Client: The target is a DUF6916 domain-containing protein from Rhodobacterales, possibly just one domain of it. Where is the site?

Consultant: On a face of beta strands and neighbouring loops, mixing greasy and polar side chains. All structures and binding outcomes here are computed rather than measured.

Client: The target sequence is: MDQDFTISDFQPQLKSPFSLVLGEEELALDLVEVTPKGQGARDGGAFALLWEGPLDPILDQGVYAMKSKALGQFEVFIVPVGQVDDVTQYEAVFT

The starting design, a helical minibinder of 89 residues, is: SEEEERRAKRRMLEDMALSLLYIYVSRGYSLEELKEILKVEAKKLFEQGRREAEELSDEEIKEIIKETFEEFFKDYEDIDVEEILKNIQ

Folding the sequences together gives this model.
């Protein structure tokens, strides 16, 4: 997966747009939460990211190419964790 | 090398397993709901490992998942990892 990210790489990206690369298409996601998750193995500790995307499509859990202007492209394992109001929520945890 | 690729795929699977555990354990499910969710998620993870880590045998994938779950739950008295992983035996 990715190796060197810390929670500090993502905190400035709150409310910033990200995209998943899905073959010829992209799916826009917004980063809405960045949460510490204890020690983990990485410098700066484990952390969770929560993204919001459209109600449709709902992506299955899996490894996707994600990109943003600030961070470039990286692979991340995301899990659809629910739908709230008019968004689908996805979570990734970096441990 | 082939050995380097196998180690990378092992780490990938460990990371995916840990991510699932962190995600679901923190979400306020009852103990019984969590157990049932993890049975389903372990099976999904096993099948995903078979697709994405072709370098690893089924037995290696099962062992990686088992060891990751056992280490995660080592201090939890109410979680029986063998029961959670029963459907990927």
């Amino acid at each position: 997966m990715d190796q060197d990210f810390t929670i500090s790489d993502f905190q400035p990206q709150l409310k910033s747009p990200f995209s998943l690369v899905l073959g010829e298409e992209e799916l826009a996601l917004d980063l809405v939460e960045v949460t510490p998750k204890g020690q983990g193995a990485r410098d700066g500790g484990a952390f969770a990211l929560l993204w919001e995307g459209p109600l449709d499509p709902i992506l299955d859990q899996g490894v996707y190419a994600m990109k943003s202007k600030a961070l470039g492209q990286f692979e991340v394992f995301i899990v659809p964790v629910g739908q709230v109001d008019d968004v689908t929520q996805y979570e990734a945890v970096f441990t | 090398s082939e050995e380097e690729e196998r180690r990378a795929k092992r780490r990938m699977l460990e990371d995916m397993a840990l991510s699932l555990l962190y995600i679901y354990v923190s979400r306020g499910y009852s103990l019984e709901e969590l157990k049932e969710i993890l049975k389903v998620e372990a099976k999904k993870l096993f099948e995903q490992g078979r697709r994405e880590a072709e370098e690893l045998s089924d037995e290696e994938i099962k062992e990686i998942i088992k060891e990751t779950f056992e280490e995660f739950f080592k201090d939890y008295e109410d979680i029986d990892v063998e029961e959670i992983l029963k459907n990927i035996q």

Edits are to the binder. Where does K44P stand against this design?

Consultant: Level in predicted binding, so the start remains the current lead. Lys44, in the binder's second helix, only grazes target Gln61, whereas proline rests against it. Contacts gained and lost elsewhere may cancel out.

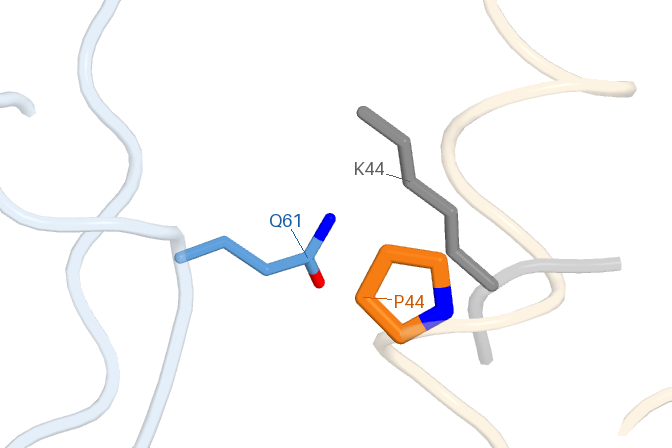
K44P beside target Gln61, with the old side chain gray, the new one orange and the target blue. Only one of the repeated predictions is pictured each time, with dashes for its possible hydrogen bonds; the text counts only contacts that most of the models share.

Client: True or false: R27Y boosts affinity.

Consultant: False; predicted affinity stays level, and the edit is not kept. Arg27, in the loop after the binder's first helix, lies on target Val81 and forms a salt bridge with target Glu91. Tyrosine touches both and hydrogen-bonds to Glu91, apparently a fair substitute.

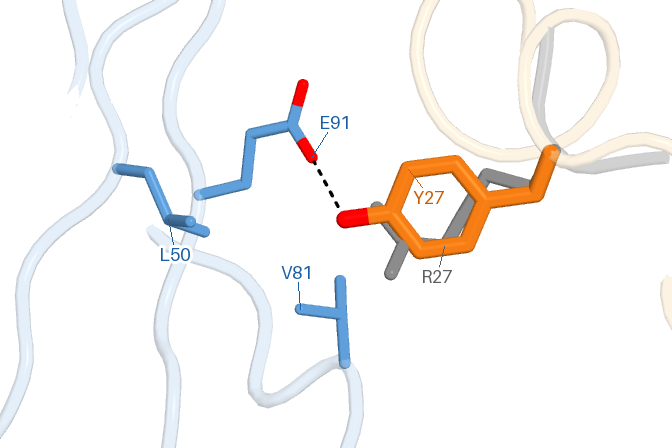
R27Y with target Leu50, Val81 and Glu91.

Client: Does Y24V outperform the current lead?

Consultant: No, they are predicted to perform alike, so the lead stands. Tyr24, in the first helix, leans on target Val79, while valine makes no lasting contact. The tyrosine seems to contribute little.

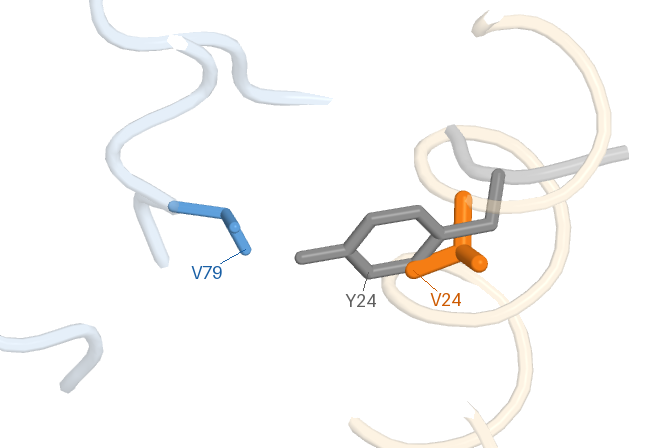
Y24V with target Val79.

Client: Does R27Q improve binding?

Consultant: No, modelled binding declines. Glutamine hydrogen-bonds to target Glu91 but gives up the salt bridge and the Val81 contact. A hydrogen bond alone is probably insufficient.

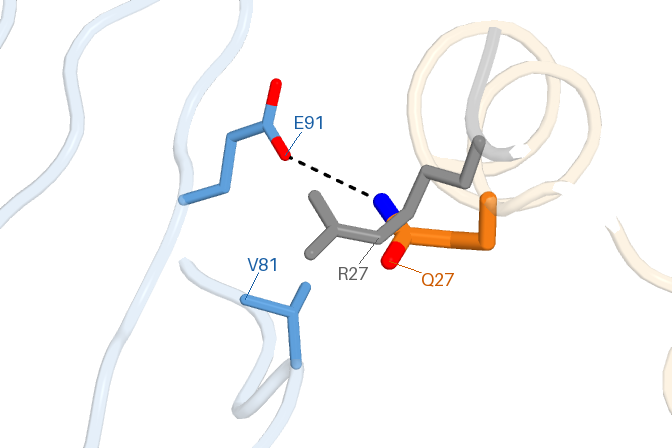
R27Q with target Val81 and Glu91.

Client: Is S19A bad news for binding?

Consultant: No, good news: predicted binding rises, and this mutant becomes the current lead. Ser19, in the first helix, touches target Phe77 and hydrogen-bonds to the backbone of target Val93. Alanine keeps only the Phe77 contact, but its methyl group plausibly suits these greasy surroundings and steadies the helix.

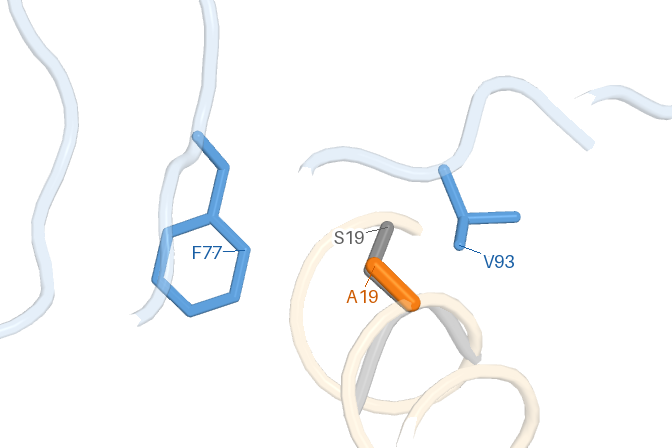
S19A with target Phe77 and Val93.

Client: Where does Y24F stand against the current lead?

Consultant: Ahead in the predictions, so it is carried forward. Without the hydroxyl, the ring reaches target Val81 as well as Val79, probably a better match for two nonpolar side chains. Binder Glu41 also gains a backbone hydrogen bond to target Gln61, and binder Lys44 a salt bridge to target Asp60.

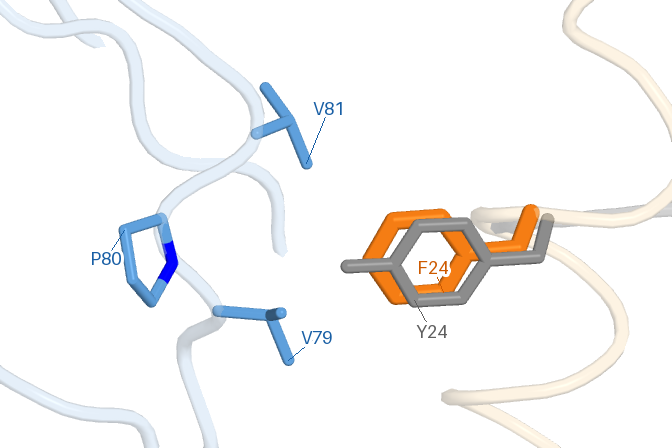
Y24F with target Val79, Pro80 and Val81.

Client: True or false: Y22I boosts affinity.

Consultant: True, predicted affinity goes up, and Ile22 joins the lead. In the first helix, Tyr22 spreads over target Lys37, Val93 and Thr95; isoleucine touches only Val93. The smaller side chain may let the binder settle better, since binder Leu45 gains a backbone hydrogen bond to target Gln61.

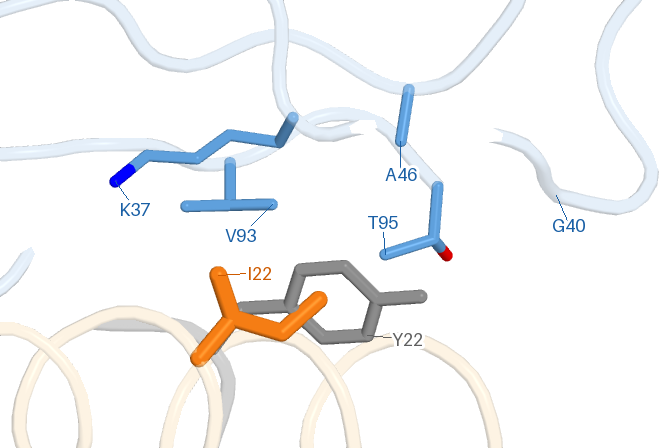
Y22I with target Lys37, Val93 and Thr95.

Client: Does I22L with K44H outperform the current lead?

Consultant: No, it is predicted to underperform. Leucine retains the contact with target Val93, while histidine moves to target Gln61, giving up lysine's salt bridge with Asp60. That lost charge pair is a plausible cause, but neither edit is isolated.

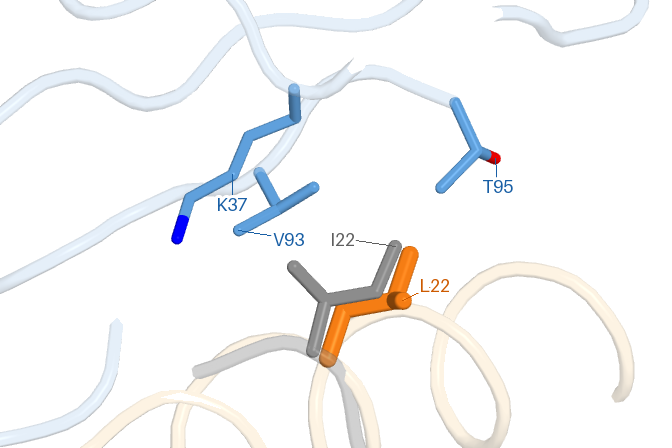
I22L with target Lys37, Val93 and Thr95.

Client: Does F24Y with E41D improve binding?

Consultant: No, computed binding declines. Tyrosine keeps target Val79 but loses Val81. In the second helix, the shorter aspartate drops Glu41's hydrogen bonds to target Gln61, and binder Leu45 loses its bond too. Either edit could be responsible.

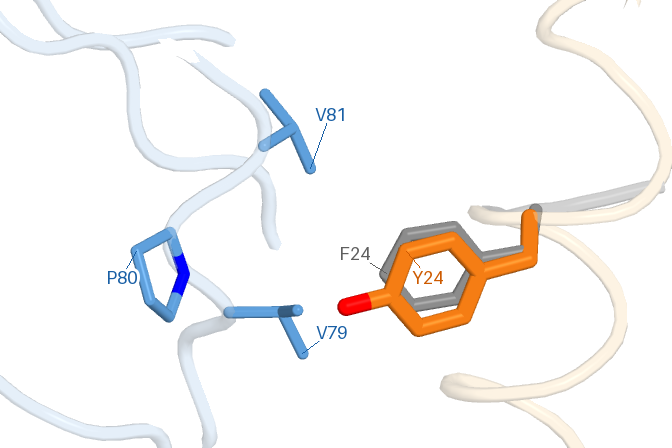
F24Y with target Val79, Pro80 and Val81.

Client: Is I23E with Q48D bad news?

Consultant: Yes, predicted binding suffers badly, and no reliable docked arrangement emerges. Ile23, in the first helix, nestles among target Val79, Glu91 and Val93; Gln48, in the second, skims target Gln61, Gly62 and Val63. Burying an acid beside Glu91 is probably costly, though the two edits cannot be separated.

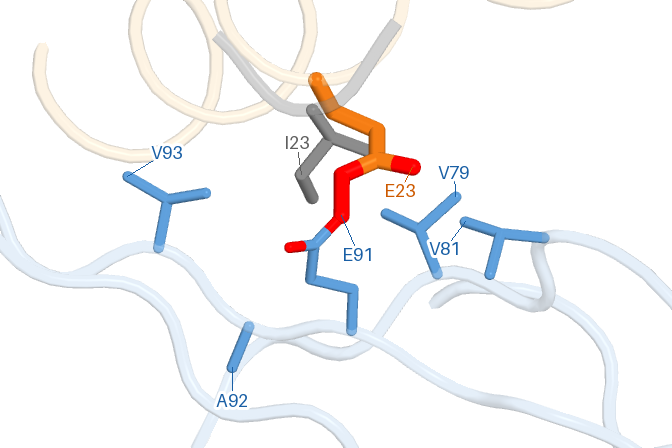
I23E with target Val79, Glu91 and Val93.

Client: Where does E41D alone stand?

Consultant: Behind the current lead in predicted binding. Aspartate only brushes target Gln61 and Val79, and the Gln61 hydrogen bonds from binder positions 41 and 45 disappear. This could account for the decline alongside F24Y.

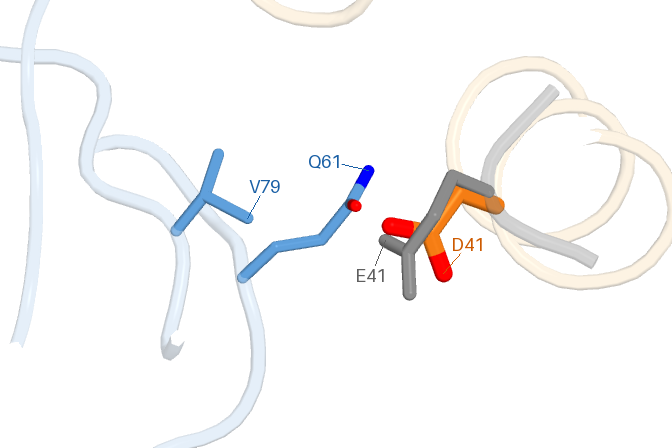
E41D with target Gln61 and Val79.

Client: True or false: Q48N boosts affinity.

Consultant: False; predicted affinity drops sharply. Asparagine loses glutamine's light touch on the target and the binder shifts, taking its Ala19 off target Phe77 and its Leu20 off target Val79. So faint an original contact hardly explains so large a fall.

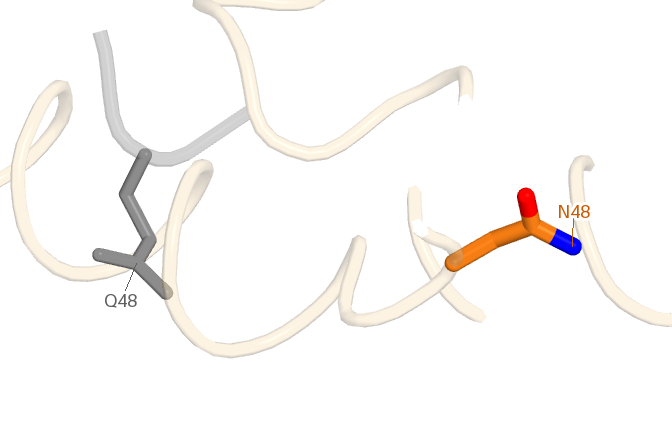
Q48N, with the old binder laid onto the new pose and no target residue close enough to draw.

Client: Does K66E outperform the current lead?

Consultant: No, it is predicted to underperform by a wide margin. Neither residue at this third-helix position holds any contact with the target, yet the binder shifts, parting its Met16 from target Val63 and its Ala19 from target Phe77. Local contacts do not explain this.

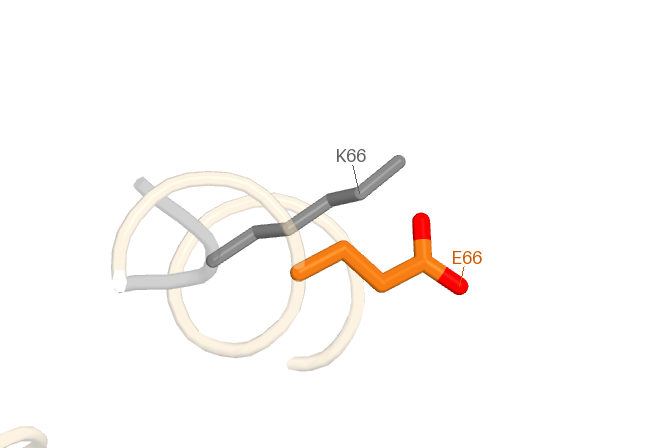
K66E, with the old binder laid onto the new pose and no target residue near enough to show.

Client: Does M16I improve binding?

Consultant: No, modelled binding declines steeply. Met16, in the first helix, spans target Val63 and Phe77, whereas the shorter, branched isoleucine reaches only Phe77. The binder moves, and its Phe24 leaves target Val79 and Val81. Methionine's reach seems to help seat the helix.

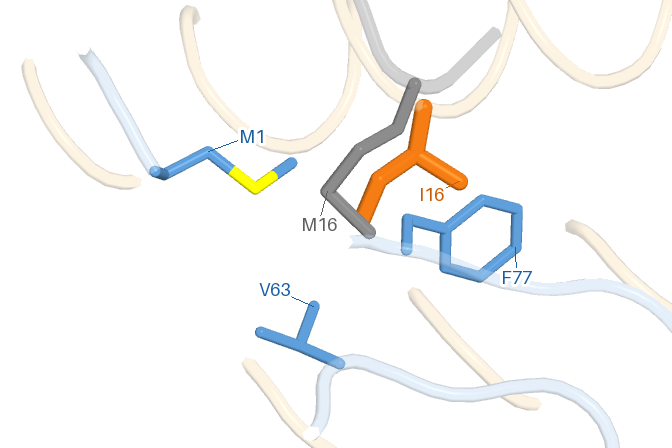
M16I with target Met1, Val63 and Phe77.

Client: Is R27I bad news?

Consultant: Yes, predicted binding suffers greatly, with no dependable placement on the target. Isoleucine is greasy enough for target Val81 but has nothing to replace arginine's salt bridge to Glu91.

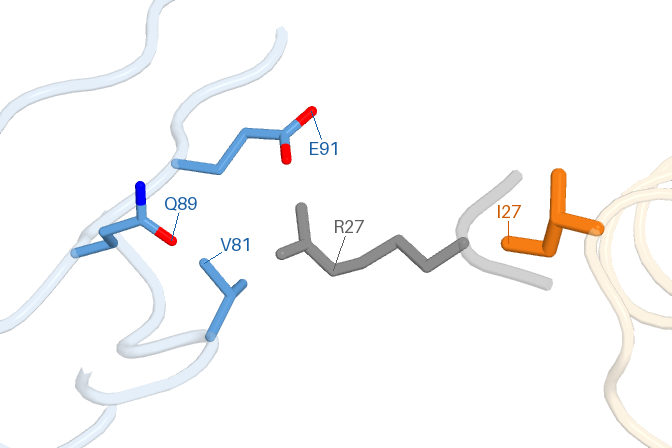
R27I laid onto the earlier design's pose, with target Val81, Gln89 and Glu91.

Client: Where does R27F stand?

Consultant: Far behind the current lead in the predictions, again without a trustworthy pose. Phenylalanine lacks the hydroxyl with which tyrosine bonds to target Glu91. That suggests Glu91 needs a polar partner, although tyrosine's result comes from the starting design.

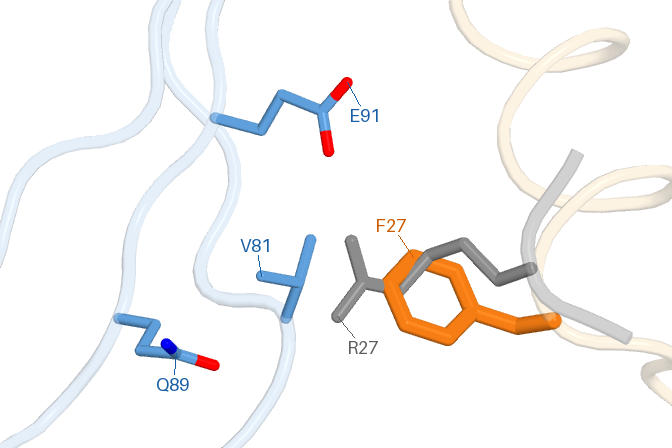
R27F laid onto the earlier design's pose, with target Val81, Gln89 and Glu91.

Client: True or false: I23V with F24Y boosts affinity.

Consultant: False; predicted affinity falls a long way. Valine keeps target Val79 and Glu91 but loses Val93, and tyrosine loses Val81. Binder Lys44 also lets go of target Asp60. Thinner hydrophobic packing is a likely cause, with each edit's share unknown.

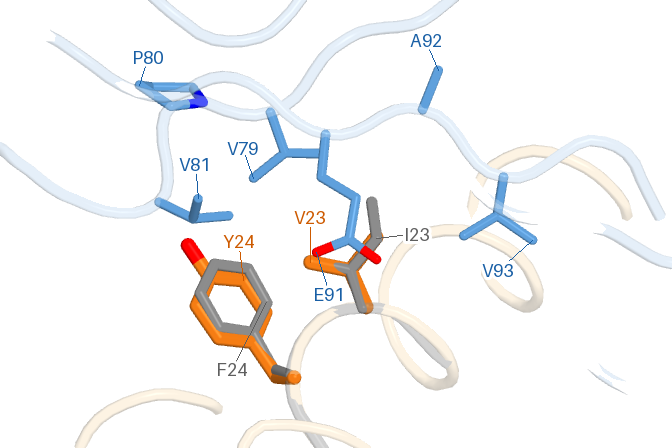
I23V and F24Y with target Val79, Val81, Glu91 and Val93.

Client: Does E41D with Q48N outperform the current lead?

Consultant: Yes, it is predicted to outperform, and both edits are kept, although each alone sets this same lead back. Asp41 now retains the hydrogen bonds to target Gln61, and Asn48 bonds to both its backbone and its side chain. Together, the shorter residues may let the second helix fit around Gln61. That apparently outweighs binder Phe24 leaving target Val81 and binder Glu52 nearing the like-charged target Glu75.

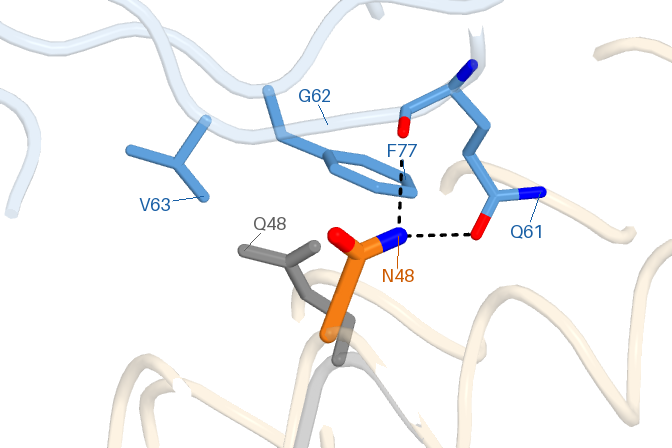
Q48N with target Gln61, Gly62, Val63 and Phe77.

Client: Which design is best overall?

Consultant: That mutant, carrying S19A, Y22I, Y24F, E41D and Q48N. It has a confidently modelled interface and far better predicted binding than the start.

Its sequence is: SEEEERRAKRRMLEDMALALLIIFVSRGYSLEELKEILKVDAKKLFENGRREAEELSDEEIKEIIKETFEEFFKDYEDIDVEEILKNIQ

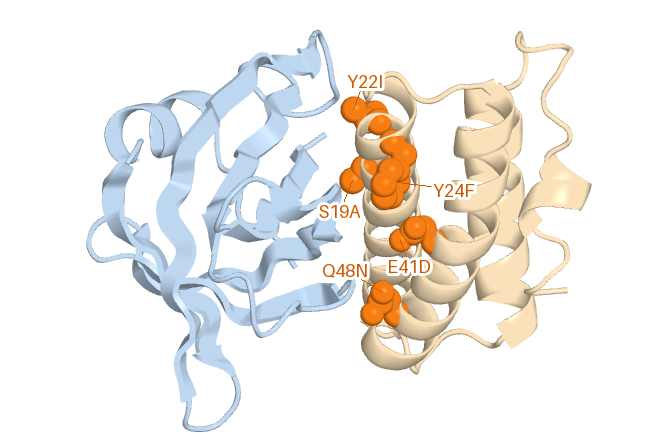
The final complex, with the target pale blue, the binder pale orange and side chains that differ from the start as orange spheres.

Client: What does this target want from a binder?

Consultant: The predictions favor a nonpolar first-helix face over target Val63, Phe77, Val79 and Val93. On the binder, that means long, flexible Met16, small Ala19, compact Ile22, Ile23 at the centre and a ring without a hydroxyl at 24. Position 27 does best when it both covers target Val81 and bonds to Glu91, as arginine does. On the second helix, they favor binder Asp41 and Asn48 together around target Gln61, with Lys44 paired to target Asp60.

They disfavor isoleucine at 16, purely hydrophobic residues at 27, and shortening 41 or 48 alone. Making 23 acidic or smaller looks risky, though that evidence comes only from paired edits. Even away from the interface, a charge reversal such as K66E can upset the predicted pose.